A methionine on a beta strand, surrounded by valine, leucine and isoleucine side chains, marked the site on the target, a LuxR family bacterial regulatory protein from Gaiella occulta. All structures and binding outcomes here came from a predictive model, not from an assay.

The target sequence was: MHGDIDRLVPVIVVSGELTIAGWSVGAEELTGLPRREVEGKACWDVLRLRRADGKAICAAECAVHQRALAGTCAIESRALLRPDVAGGREVSVVTMPLDAGSSRMVAHVLIPAPAPGMDGEQAVALSPRQLEVLRHLEAGLATKEIAGELGLSPHTVRNHVQSILRALGVPTRARAINRARSLGLL

The starting design, a 68-residue helical minibinder, was: SKDLSMMRQYLQLFRKYRGNYDVAEAIAWVFFQNYKALKSHDPLIIAAFEEMVDLAREAGIDPEELMR

The first candidate combined Val30Glu and Glu65Met. In the binder's second helix, Val30 had rested against that methionine, target Met96, while Glu65 in the fourth helix had formed a salt bridge with target Arg175. By the model, this candidate was far less likely to bind. No reliable pose emerged. Burying a carboxylate against methionine was probably costly, although losing the salt bridge may also have mattered.

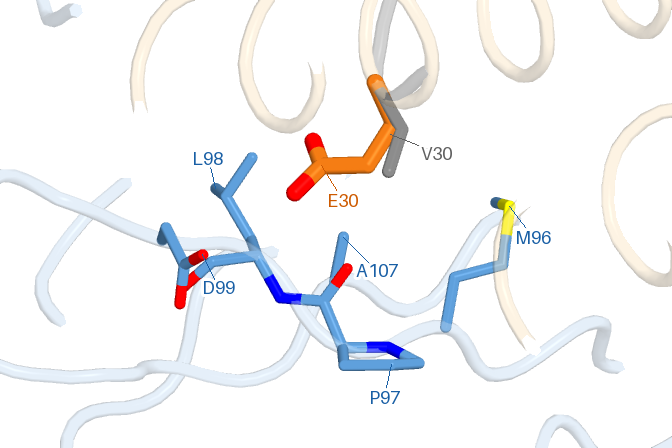
Val30Glu laid onto the earlier pose, with the old side chain gray, the new one orange, and target residues including Met96, Leu98 and Ala107 blue. Each close-up shows one of several predicted models, with close polar atoms joined by dashes; a bond that most other predictions lack is treated as absent in the text.

Leu13Thr changed a first-helix leucine that also lay against target Met96. The substitution was computed to be unfavorable. The binder shifted, and threonine only grazed target Cys73 and Val94, suggesting that it was too short and polar to replace leucine.

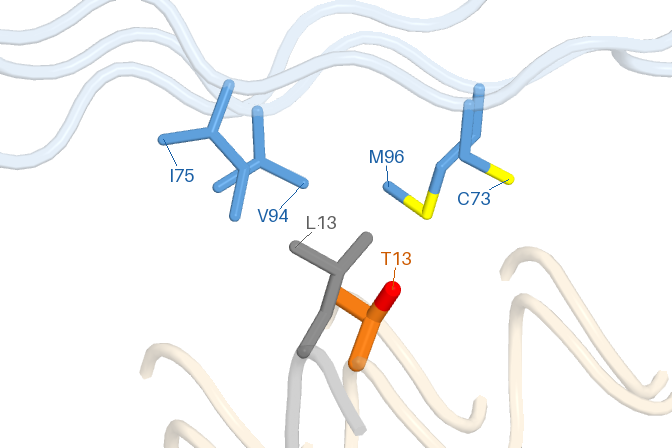
Leu13Thr beside target Cys73, Ile75, Val94 and Met96.

Val30Ile added one carbon to the valine that touched target Met96. It was predicted to stabilize the complex, and this candidate replaced the start as the working design. In an adjusted pose, isoleucine kept the Met96 contact and also reached target Ala107. The position apparently had spare room, which suited a larger hydrocarbon side chain.

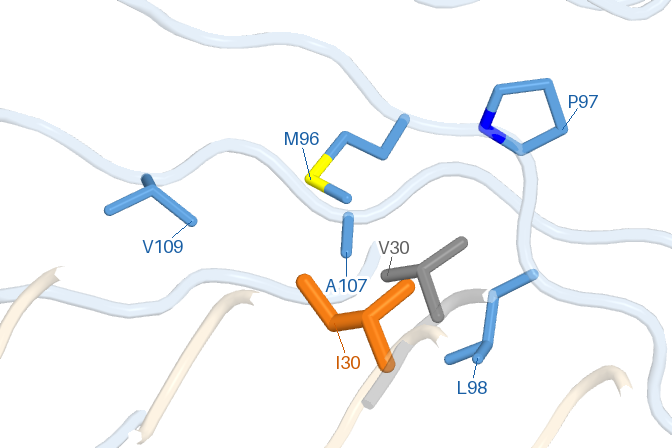
Val30Ile among target Met96, Leu98, Ala107 and Val109.

Arg18Lys exchanged basic residues at a binder loop position with no lasting target contact. The candidate was about equal by the score, and Arg18 stayed. Lysine found no partner either, as expected for a conservative change outside the interface.

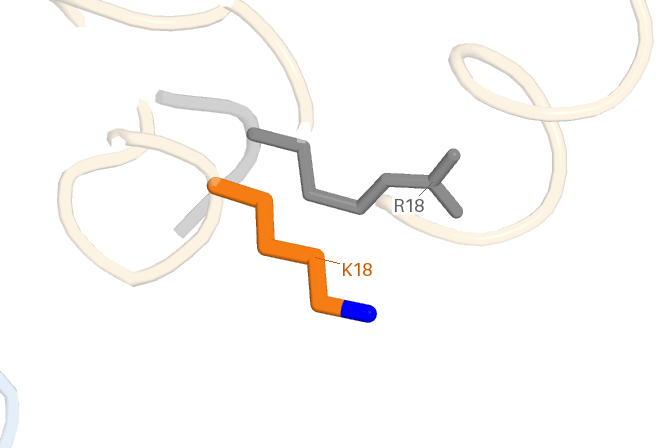
Arg18Lys, with no target residue near enough to draw.

Tyr17His came with Ala59Leu. Tyr17, in the first helix, had covered target Val94 and Ile111 and hydrogen-bonded to target Glu76, whereas Ala59 in the third helix had no regular partner. The pair was inferior to the working design by the score. The pose moved, histidine merely brushed those target residues, and Leu59 remained unengaged. A smaller, more polar ring plausibly covered the strands less well, though an effect of Leu59 could not be excluded.

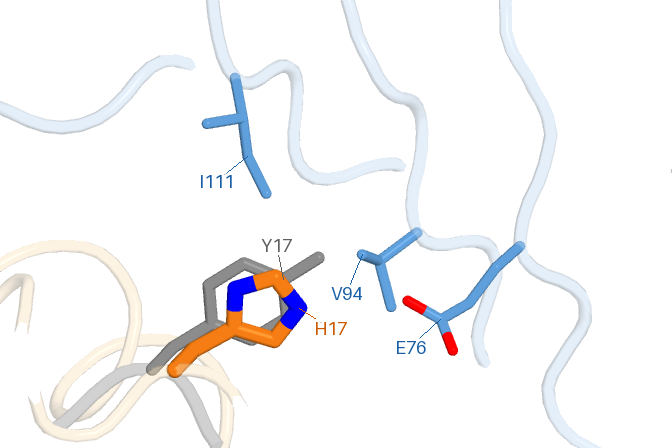
Tyr17His near target Glu76, Val94 and Ile111.

The next candidate carried Val23Glu and Gly60Glu. Val23 in the second helix had leaned on target Ile111, and the loop residue Gly60 had just reached target Arg166. Together the substitutions were predicted to destabilize the complex greatly. Glu23 still met Ile111, Glu60 held no contact, and the binder's first helix slid away from target Thr72. A charge pressed against isoleucine was one likely penalty, and the loss of a flexible glycine was another.

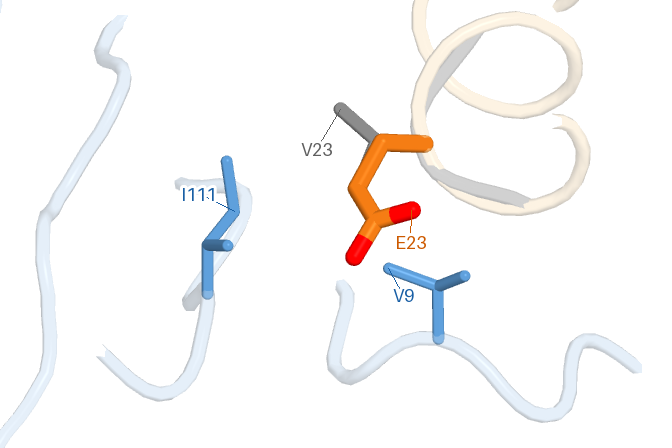
Val23Glu by target Val9 and Ile111, with the old binder laid onto the new pose.

Val23Trp and Gly60Lys replaced the same two residues, facing target Ile111 and Arg166 respectively. This pair was computed to be strongly unfavorable. Tryptophan touched target Val9 as well as Ile111, lysine found no partner, and the first helix moved as before. Position 23 seemed to prefer a compact nonpolar side chain, but both candidates had also removed Gly60, so the cause remained open.

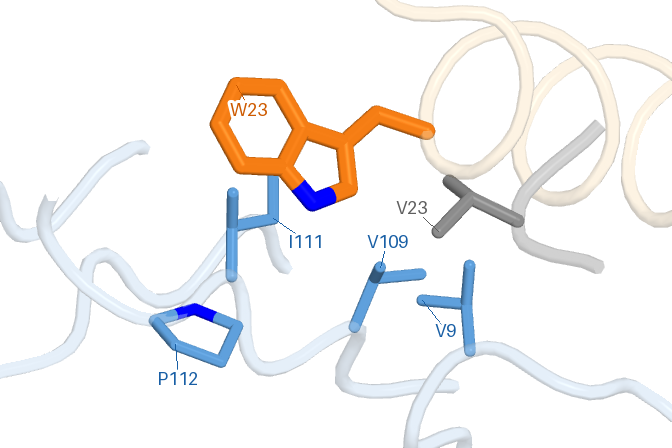
Val23Trp with target Val9, Val109, Ile111 and Pro112.

Glu25Ile and Ala26Val altered neighbors in the second helix, where Glu25 had skimmed target Arg7 and Ala26 had sat on target Val109. By the score, the result was far inferior. In a shifted pose, Ile25 only grazed target Ile5 and Leu8, while Val26 met target Val9, Val11 and Val109. Removing an acid near an arginine may have cost more than the added packing returned, although this candidate could not separate the two effects.

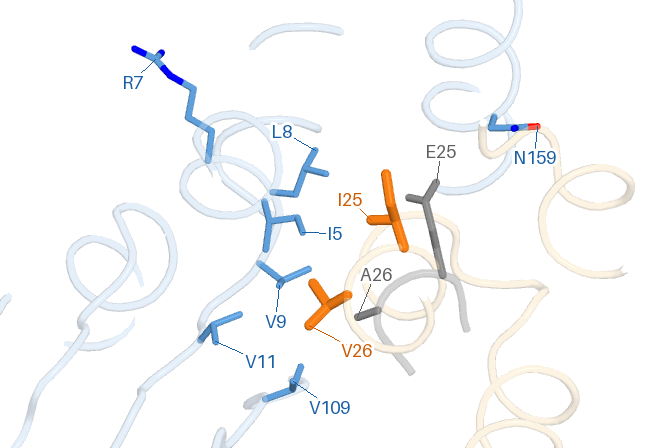
Ala26Val and Glu25Ile near target Ile5, Arg7, Leu8, Val9, Val11 and Val109.

Asp22Gln and Leu38Tyr changed two marginal contacts, second-helix Asp22 with target Val9 and loop residue Leu38 with target Asp99. The model judged this candidate less likely to bind. The binder moved, bringing Gln22 against target Val9 and Ala125 and Tyr38 against Asp99. These closer contacts did not explain the decline.

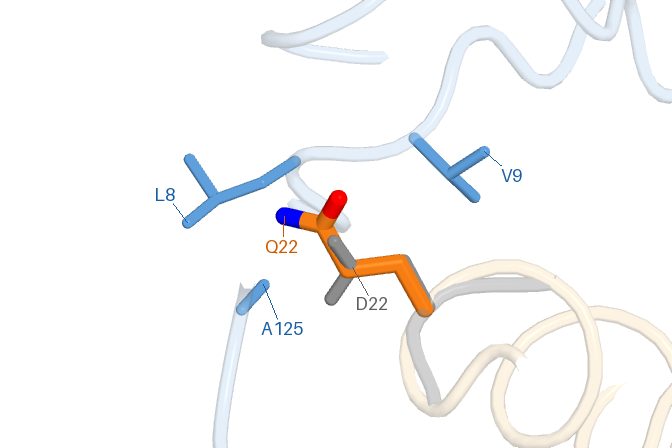
Asp22Gln by target Leu8, Val9 and Ala125, with the old binder laid onto the new pose.

Asp3Arg was then paired with Ala26Val. Asp3 in the first helix had lightly touched target Thr72 and Arg104, and Ala26 had rested on target Val109. The combination was computed to be favorable, and both substitutions joined Ile30 in the working design. Arg3 made no persistent contact, while Val26 settled against target Val9 and Val11. As the pose changed, binder Gln9 traded a backbone hydrogen bond at target Ala74 for bonds to the backbone of Gly71 and Cys73. Valine plausibly suited the nonpolar strand surface, but neither substitution could be credited alone. Its acceptance here pointed toward Glu25Ile as the earlier liability.

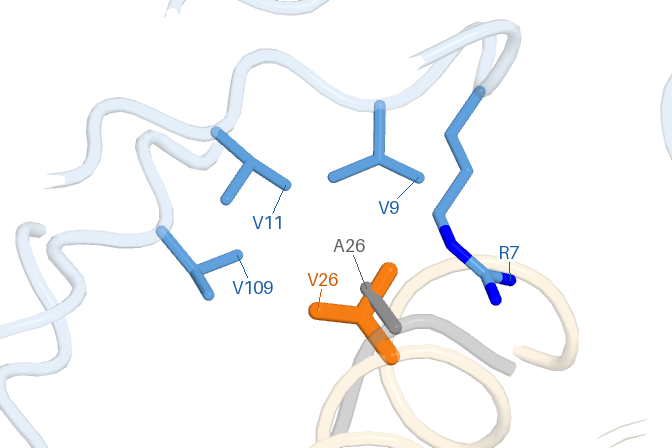
Ala26Val beside target Arg7, Val9, Val11 and Val109.

Tyr10Arg replaced a first-helix ring that lay across target Cys73, Met96 and Pro97 and hydrogen-bonded to the Pro97 backbone. Severe destabilization of the complex was predicted. The model could no longer place the binder with confidence, probably because a flexible, charged side chain was a poor substitute for a flat ring on this nonpolar patch.

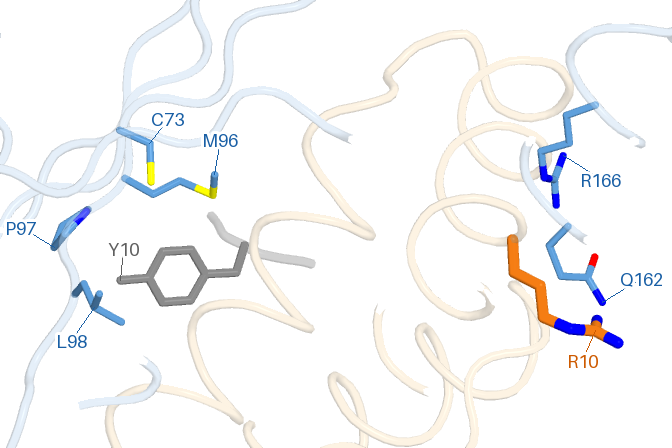
Tyr10Arg laid onto the earlier pose, near target Cys73, Met96, Pro97 and Leu98.

Tyr10Phe removed the hydroxyl from that same ring, and the accompanying Tyr35Arg changed a loop residue with no consistent target contact. This candidate was superior by the score and became the working design. Phe10 kept its packing on target Cys73, Met96 and Pro97 without the hydrogen bond. Arg35 came just within reach of target Asp99, and binder Trp29 gained contact with target Ile5. The hydroxyl therefore appeared dispensable. The gain could have come from a less polar ring, from attraction between arginine and aspartate, or from both.

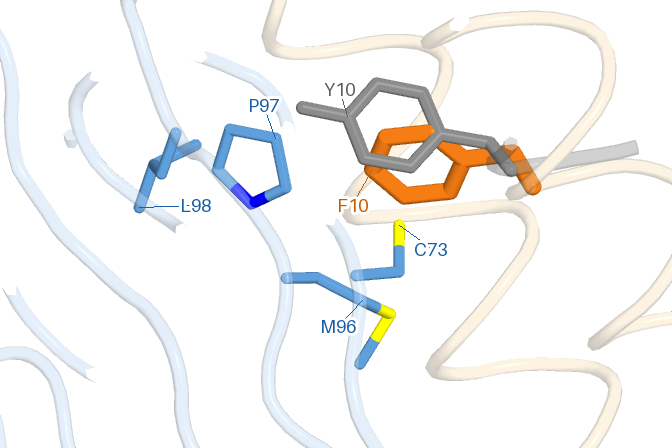
Tyr10Phe with target Cys73, Met96, Pro97 and Leu98.

Tyr17Gln and Ile30Val involved both of the main interface helices. Tyr17 had covered target Val94 and Ile111, and Ile30 had spanned target Met96 and Ala107. Binding became much less likely, by the model, and no dependable pose was found. Valine had already scored below isoleucine at position 30, but had supported a pose in the starting design, so losing the aromatic ring probably contributed too.

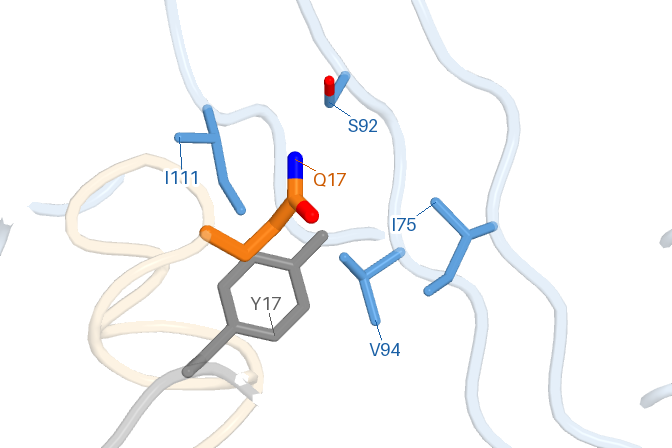
Tyr17Gln laid onto the earlier pose, near target Ile75, Ser92, Val94 and Ile111.

Gly19Ile altered the loop between the binder's first two helices, where glycine had no sustained contact with the target. It was computed to be highly unfavorable. The binder's placement became uncertain. Glycine can adopt backbone angles that beta-branched isoleucine resists, so the substitution may have distorted the turn that aligned the two helices.

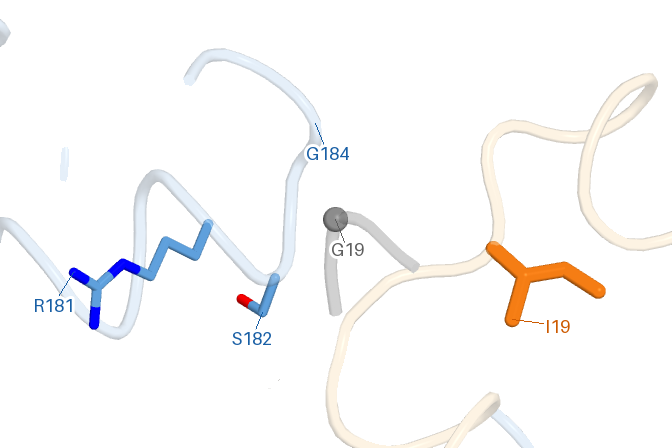
Gly19Ile laid onto the earlier pose, near target Arg181, Ser182 and Gly184.

Phe10Tyr was combined with Gln33Glu. Phe10 had lain on target Cys73, Met96 and Pro97, and second-helix Gln33 on target Leu98. The pair was predicted to destabilize the complex. Both new residues kept those contacts, and tyrosine regained its hydrogen bond to the Pro97 backbone. Stripping water from the hydroxyl, or from the new charge beside leucine, may have outweighed that bond.

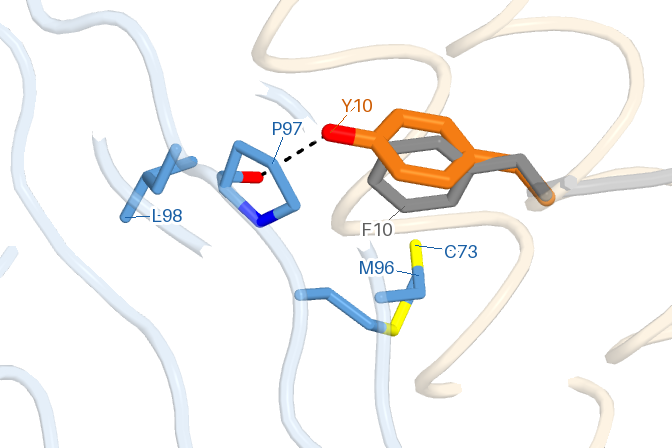
Phe10Tyr beside target Cys73, Met96, Pro97 and Leu98.

Another candidate joined Phe10Tyr, on the same patch, to Glu25Asp, which shortened an acid that by now formed a salt bridge with target Arg7. It proved inferior by the score. The salt bridge survived and the tyrosine hydrogen bond returned, but binder Asn34 lost its contact with target Leu98 and its bonds to the backbone of Pro97 and Asp99. That loss offered a possible reason. Both returns to tyrosine were consistent with a preference for phenylalanine, though neither isolated it.

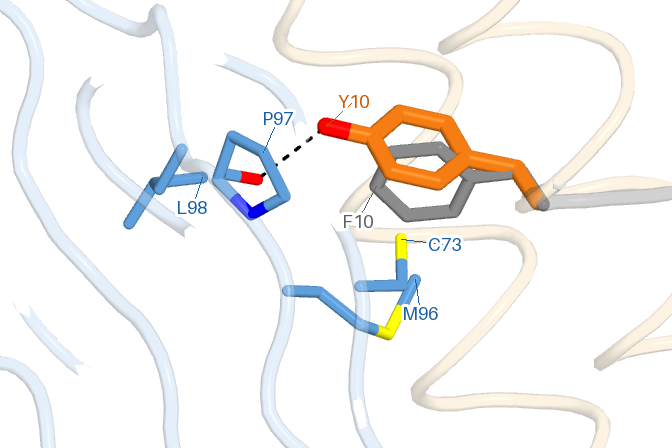
Phe10Tyr among target Cys73, Met96, Pro97 and Leu98.

Asp22Glu lengthened the second-helix acid that had lightly touched target Val9. The model found this candidate far less likely to bind. Glu22 reached target Arg166, while binder Gln9 lost its bond to target Gly71 and binder Leu13 exchanged target Cys73 for Ala74 and Glu76. The longer side chain may have disturbed the seating of the first helix, and the earlier candidate with glutamine here had also declined. Still, the contacts did not readily explain so large an effect.

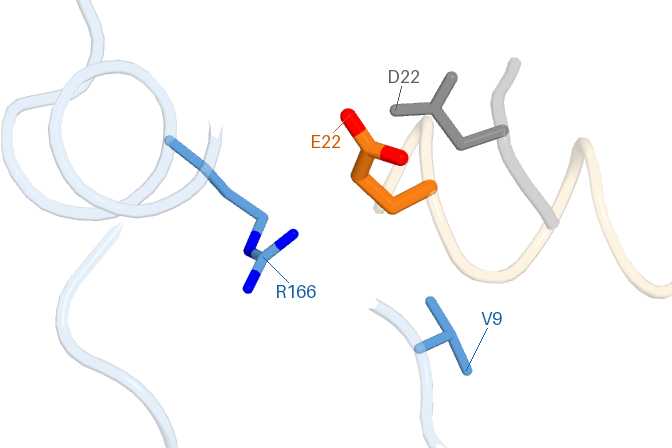
Asp22Glu with target Val9 and Arg166.

The best design overall carried Asp3Arg, Tyr10Phe, Ala26Val, Val30Ile and Tyr35Arg. It was far superior to the start by the score, and its interface was predicted with confidence.

Its sequence was: SKRLSMMRQFLQLFRKYRGNYDVAEVIAWIFFQNRKALKSHDPLIIAAFEEMVDLAREAGIDPEELMR

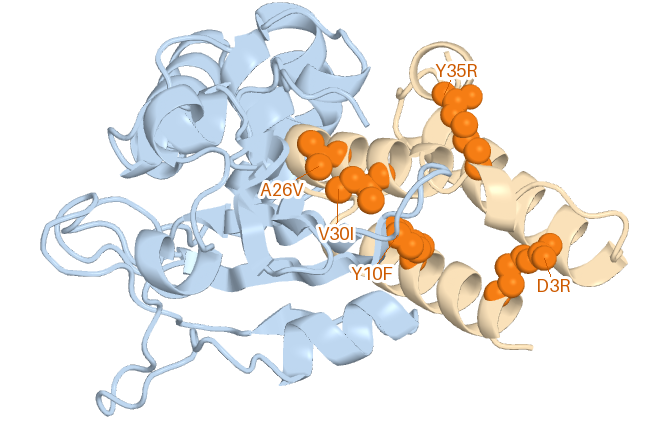
The whole final complex, with the target pale blue, the binder pale orange, and side chains that differ from the start as orange spheres.

The predictions favored two helices presenting a closely fitted nonpolar face to the target's strands. Binder Phe10, Leu13, Ile27 and Ile30 surrounded target Met96, with an aromatic ring preferred at position 10, leucine over threonine at 13, and isoleucine over valine at 30. Binder Tyr17 covered target Val94 and Ile111, and compact valines at 23 and 26 extended the patch, although the evidence for these three came from paired substitutions. At the rim, the favored design kept binder Gln9 and Asn34 bonded to the target backbone, Glu25 paired with target Arg7, and Trp29 against the target's N-terminal segment.

The predictions argued against charge at binder position 10, a longer side chain at 22, and isoleucine in place of the turn's Gly19. With less certainty, they also disfavored acids at 23, 30 and 33, great bulk at 23, smaller polar residues at 17, and replacing Glu25 or Gly60.